# Designing a minibinder for a bacterial nucleotidyltransferase domain

Target, a bacterial nucleotidyltransferase domain: MTFLIKKGWLENFVEEIKKGFGERIEFIGLQGSHGRGEASKESDIDVVVILDKLGMKDLEKYDEIISKMEDREKICGFISGKEELSCWEKADVFQFYYDTEPLVGNLDFILPTIKKSDIRRAILVGSCNIYHVCGHNIIHEKDLEILFSLYKGASFVLQAKYYYETGRYIKKKADLLPKLSEQDRKILEIYMEIKELENTTKEKFLNFSEELFNWASVLIKEHKMEEEN

Starting binder: SLDLFRRSLARIEAFERENPGRVSPEFLRLLREYREAIEAARGFSSSGGSSGSGGVSSAQWQTLINLMFAVRREVRRVEQ

In silico complex, binder last:
């Protein structure tokens, strides 16, 4: 489970980006499963590079830099100009901010752009997606891997919900668990159980699916978007 | 990130290899679209999304889910 990026790779990446872009660098970070310490051998290396501005020549230079690095085929992630990121859909950028491990600089310029209504929208969109796909899976796919992916998504929705209610973001799921209400905690407990399963009974699959489906239904109804007068 | 979709793709590609001549043109078209959508999600447009899927936007995730379901539906038709 705990595959690590080759020693020195990230340092070399940062060094090469600094050589190529210098003071134009606003931020370099690591995202995704590597950023969370959850990577497998097959995991992408999700690196984030934010420049003051991003043009075609910058993209060509970035391509040249990463084309010379080991594991080029695993390199994914995000490159952007500062202004474009500042204008990004806030429901998406909220978790981008908290899910990215900084290597150089920080993304704090994004925080003032995020409103409470953006967090509510993130919860609504996330719960709608889970509700839909969970229902589809019960009816058609009946696939444990899909159910696991939905519970993983629910764990991120729970982080957003906790932040919405308290103003605090708790990145580690183990630290979040004791802070949750009984209903929300049950969802996270099931997530932790499912991720250790290779197989399950039909009865348990249906029970876990029902718990998730009903939980998502409640969140949808509780987080509908309302106009403020 | 993309782990669910990549593993599903690998299984579907194995299914195609094991069932020569049994898959439809629609299956092949959907499989191609699915493969292309996974690759597109790997590019510089990959980022954290509101669904909490890590590294893909909500829109990209929905596209991948829909394509995966469509291809898996075609697999089920062949298995009949």

All structures and outcomes here were computed, not measured, so each mutation's effect is a prediction.

## Step 1: F44K and M68F

Binder loop residue F44 grazed target G77 and F78, while M68, in helix 3, rested on target I146. Mutating both gave a predicted loss. The variant had no reliable placement, so the added charge and the stiffer ring both remained suspects.

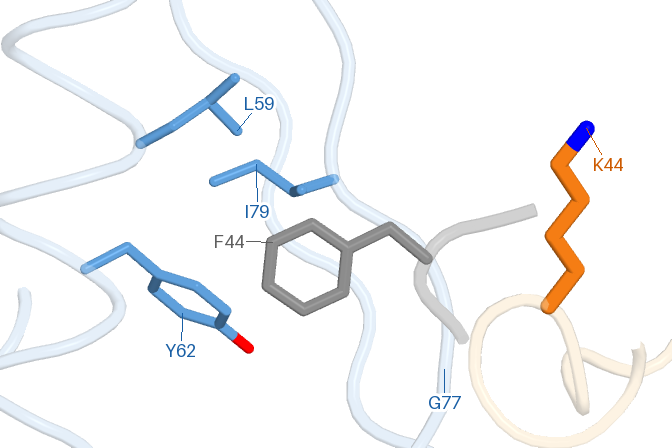
F44K overlaid on the earlier pose near target G77 and I79, with the old side chain gray, the new one orange and target residues blue. In every panel, a dashed line is a polar contact in that particular model; only those that persist from model to model count as bonds in the text.

## Step 2: G49S and I65L

Binder G49, in the loop, brushed target D92 and Q95, and I65, in helix 3, sat against target V133. The pair was predicted to be harmful, and its binding geometry was uncertain. Glycine's flexibility or isoleucine's branching may have mattered.

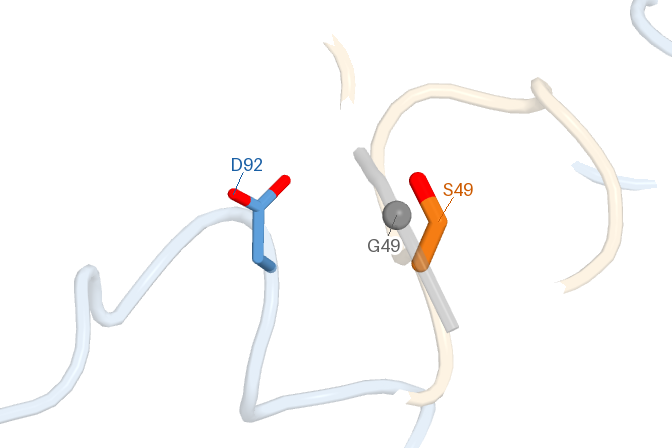
G49S beside target D92.

## Step 3: S58L, W61H and F69Q

On binder helix 3, S58 hydrogen-bonded to target N129, W61 lay on N129 and V133, and F69 contacted V133, H136 and E141. This variant ranked far lower and could not be placed reliably. It plausibly gave up too much nonpolar surface around V133, along with the serine's hydrogen bond.

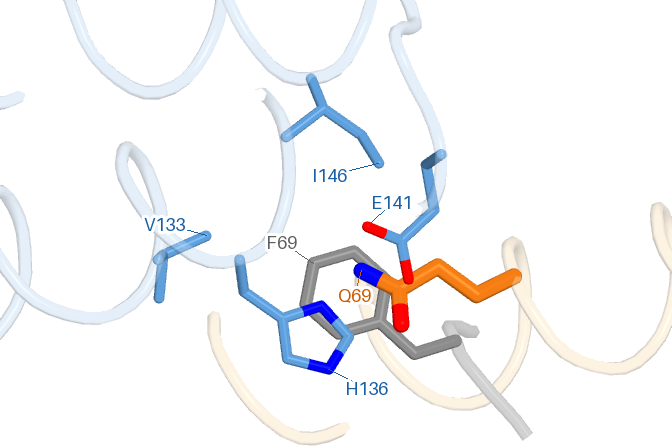
F69Q with target V133, H136, E141 and I146.

## Step 4: S46N and W61V

Binder loop residue S46 had no lasting target contact, whereas W61 covered target N129 and V133. The result was a large predicted loss, with no trustworthy geometry. Valine may have been too short to replace the ring, though S46N could have contributed.

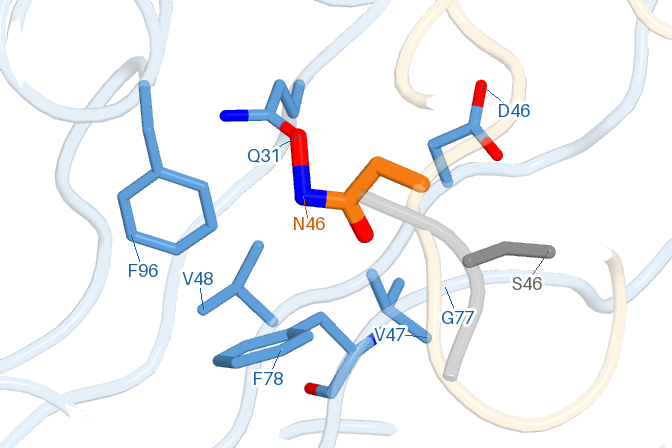
S46N near target Q31, D46, G77 and F78.

## Step 5: L4Q and R6A

In binder helix 1, L4 leaned on target E145 and R6 formed a salt bridge with target D44. The mutant came out far behind in the prediction, its position unresolved. Alanine cannot form that bridge and glutamine is more polar than leucine, so both contacts may have suffered.

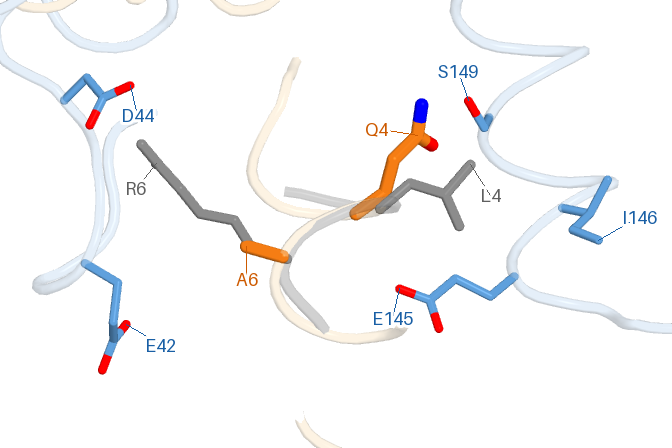
L4Q and R6A overlaid on the earlier pose near target D44, E145 and I146.

## Step 6: G48S, Q62I and F69L

Binder G48, in the loop, skimmed target Q31, D92 and F96. On helix 3, Q62 grazed target N129 and H132, and F69 lay against V133, H136 and E141. Together the mutations were predicted to be very harmful, leaving no dependable model. As in step 3, removing the F69 ring was a possible but unisolated cause.

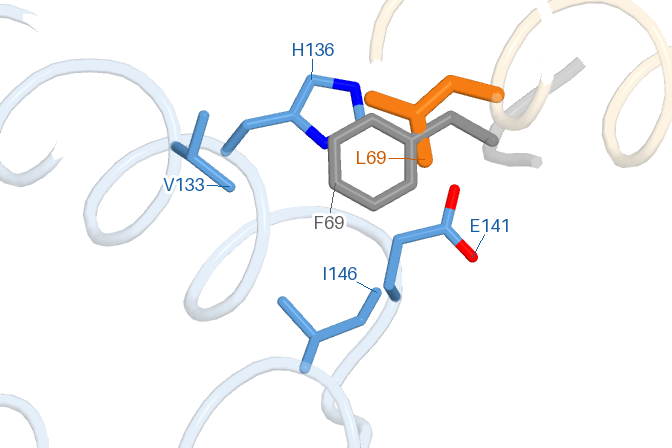
F69L with target V133, H136 and E141.

## Step 7: S47M and W61Y

Binder S47, in the loop, only brushed target Q31 and F96, while W61 rested on N129 and V133. This pair gave a predicted gain and became the reference.

M47 reached target F78, W88 and F96, and Y61 preserved the tryptophan's contacts. The binder's G48 and S50 also gained backbone hydrogen bonds to target D92 and Q95, respectively. Flexible, nonpolar methionine suits an aromatic cluster, which probably helped, although neither mutation was tested alone.

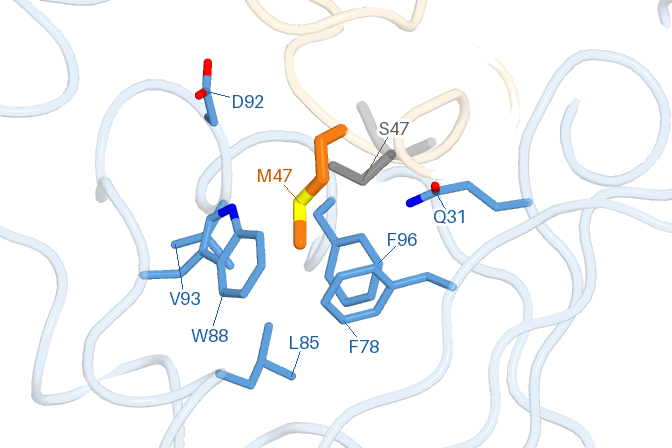
S47M among target F78, W88 and F96.

## Step 8: R7L and S51K

Binder R7, in helix 1, formed a salt bridge with target E145, and the backbone of loop residue S51 hydrogen-bonded to target N129. The variant ranked far below the reference and had no convincing placement. Losing the charge pair or crowding the loop could have been responsible.

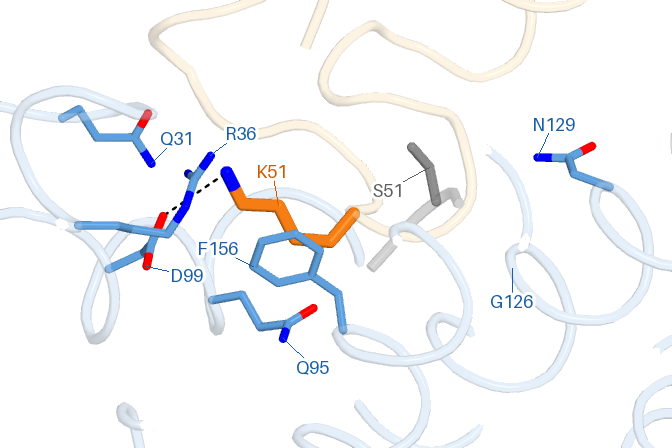
S51K near target Q95, G126 and N129.

## Step 9: G43N and S50A

In the binder loop, G43 lightly touched target C76, G77 and F78, and S50 hydrogen-bonded through its backbone to target Q95. The mutant came out ahead in the prediction and became the reference.

N43 made no consistent contact, but A50 kept the backbone bond and settled against target A122 and V157, nonpolar neighbours that plausibly preferred a methyl to a hydroxyl. Binder S45 and S46 gained backbone bonds to target G77, although binder R42 lost its bridge to target D44 and Y61 left V133.

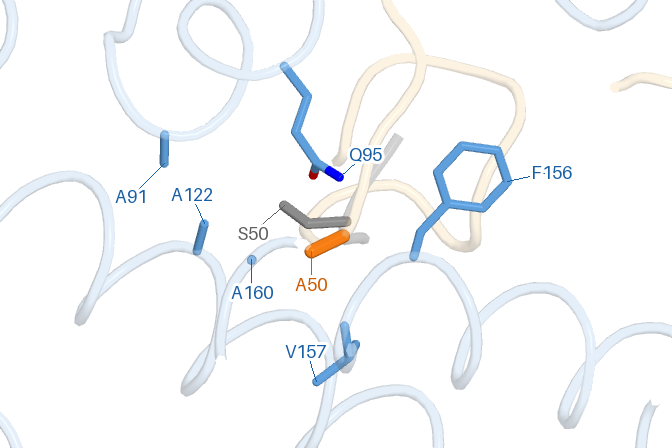
S50A with target Q95, A122 and V157.

## Step 10: R22N and A50S

Binder R22, in an earlier loop, had no persistent target contact, while A50 touched target A122 and V157 and bonded to Q95. The mutations were predicted to be harmful.

N22 stayed clear of the target. S50 traded alanine's contacts for hydrogen bonds to target D92, and binder S51 lost its own bond to D92. With step 9, this suggested that nonpolar packing served position 50 better.

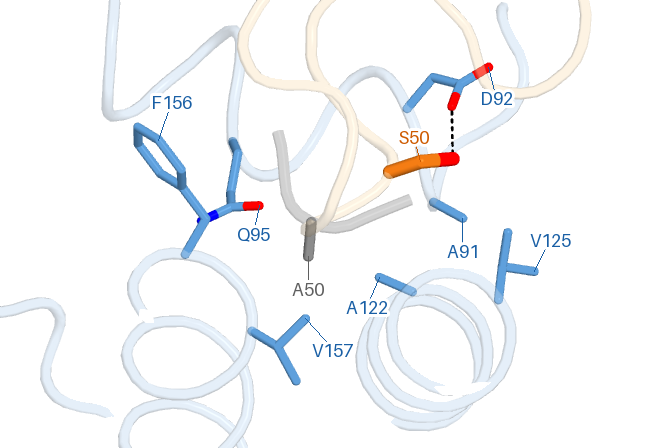
A50S near target D92, A122 and V157.

## Step 11: S46E and M68Y

Binder S46 shared a backbone hydrogen bond with target G77, and M68 now just grazed target I146. A large predicted loss followed.

E46 formed a salt bridge with target R36, but lost the G77 bond and sat near the target's acidic D46 and D99. Y68 contacted target I146 and hydrogen-bonded to D143. Repulsion and a displaced loop may have outweighed these additions.

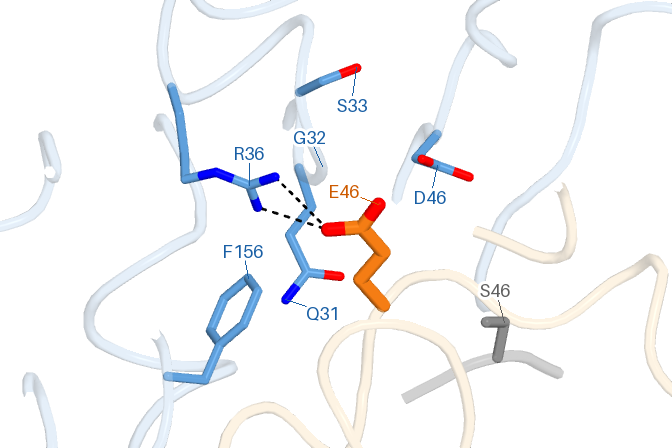
S46E near target R36 and D46, with the old binder overlaid on the new pose.

## Step 12: S1Q and S51R

The binder's N-terminal S1 brushed target D44 and K152. S51 nestled against target A91 and V125 and hydrogen-bonded to A91, D92 and N129. This variant ranked much lower.

Q1 only grazed K152. R51 made a salt bridge with D92 but dropped the A91 and N129 bonds, while binder L4, R7 and A50 each lost packing. As with lysine in step 8, a long side chain may have fitted poorly here.

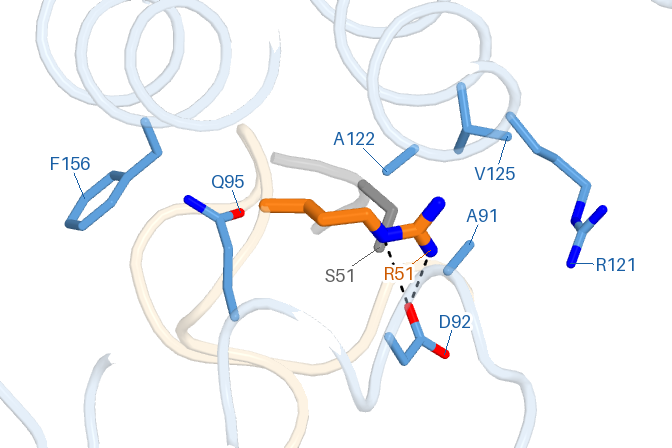
S51R with target A91, D92, A122 and V125.

## Step 13: F44N and S45V

Binder F44 lay on target I79, and S45 shared a backbone bond with target G77. The pair was predicted to be harmless but no better, so the reference stayed.

Both new residues bonded to G77 through their backbones, while binder S46 lost that bond. N44 touched target F78 and V45 touched C76. Reliance on backbone contacts may explain the tolerance.

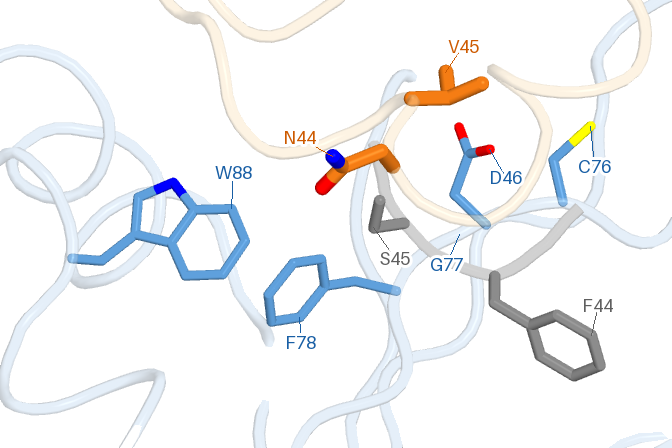
F44N and S45V near target C76, G77 and F78, with the old binder overlaid on the new pose.

## Step 14: R11K and M47S

Binder R11, in helix 1, made salt bridges with target D143 and E145, and M47 lay among target F78, W88, D92, V93 and F96. The mutant fell far behind in the prediction.

K11 kept only the E145 bridge, and S47 merely skimmed target Q31, Q95 and F96. Vacating the aromatic cluster was a likely cause, consistent with step 7, though the lost bridge may have added to it.

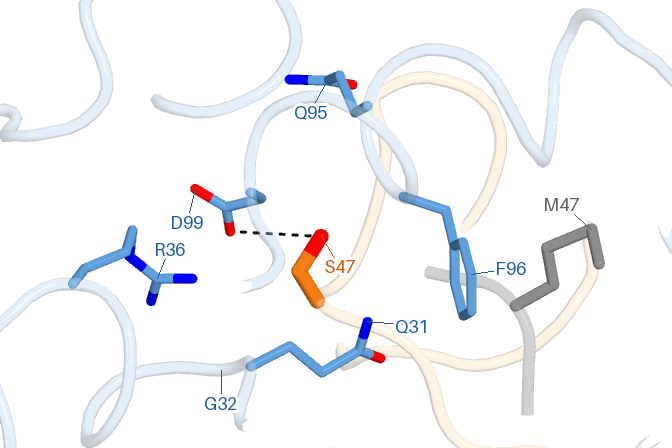
M47S near target Q31, Q95 and F96, with the old binder overlaid on the new pose.

## Step 15: L2F, I38V and Q62R

Binder L2 (helix 1) and I38 (helix 2) had no regular target contact, and Q62 grazed target N129. The variant ranked higher and became the reference.

F2 brushed target D44 and C76, V38 remained away from the target, and R62 still only grazed N129. Binder Y61 regained target V133. These modest changes did not clearly explain the gain.

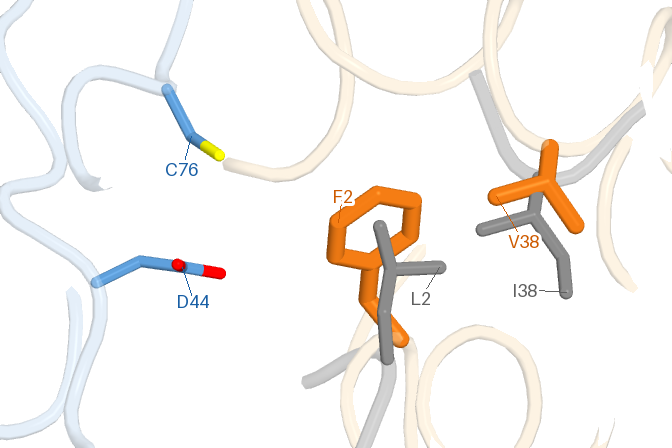
L2F and I38V, with target D44 and C76.

## What the predictions favor

The best design came from step 15 and carried L2F, I38V, G43N, S47M, S50A, W61Y and Q62R. It ranked far above the start, with a confidently predicted interface.

Final binder: SFDLFRRSLARIEAFERENPGRVSPEFLRLLREYREAVEAARNFSSMGGASGSGGVSSAQYRTLINLMFAVRREVRRVEQ

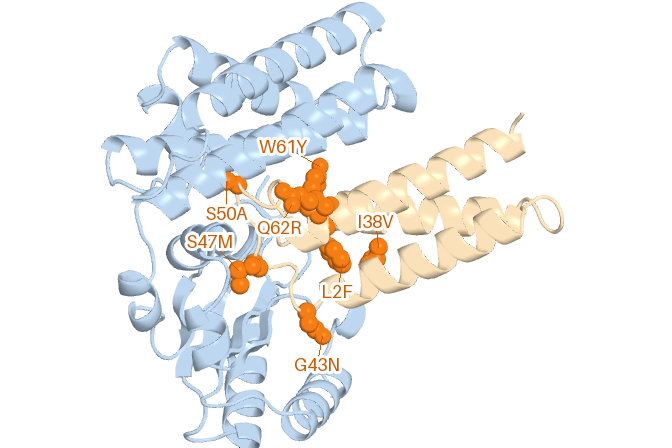
The final complex, with the target pale blue, the binder pale orange and mutated side chains as orange spheres.

In the binder loop, the predictions favored methionine at 47 for target F78, W88 and F96, alanine at 50 for A122 and V157, and a small hydrogen-bonding serine at 51 for A91 and D92. Positions 44 and 45 held target G77 largely through their backbones and tolerated some substitution.

On helix 3, they favored a large aromatic at 61, with I65 and F69 also covering target V133 and M68 meeting I146. On helix 1, L4 rested on target E145, I146 and S149. Binder arginines matched the acidic surface: R6 with target D44, R7 and R11 with E145, and R72 and R76 with E141.

Since mutations always came in groups, the cautions are inferences. The predictions argued against shrinking or polarizing the nonpolar anchors, removing arginine salt bridges, placing an acid at binder position 46, or putting a long basic residue at 51, even when it offered a new salt bridge.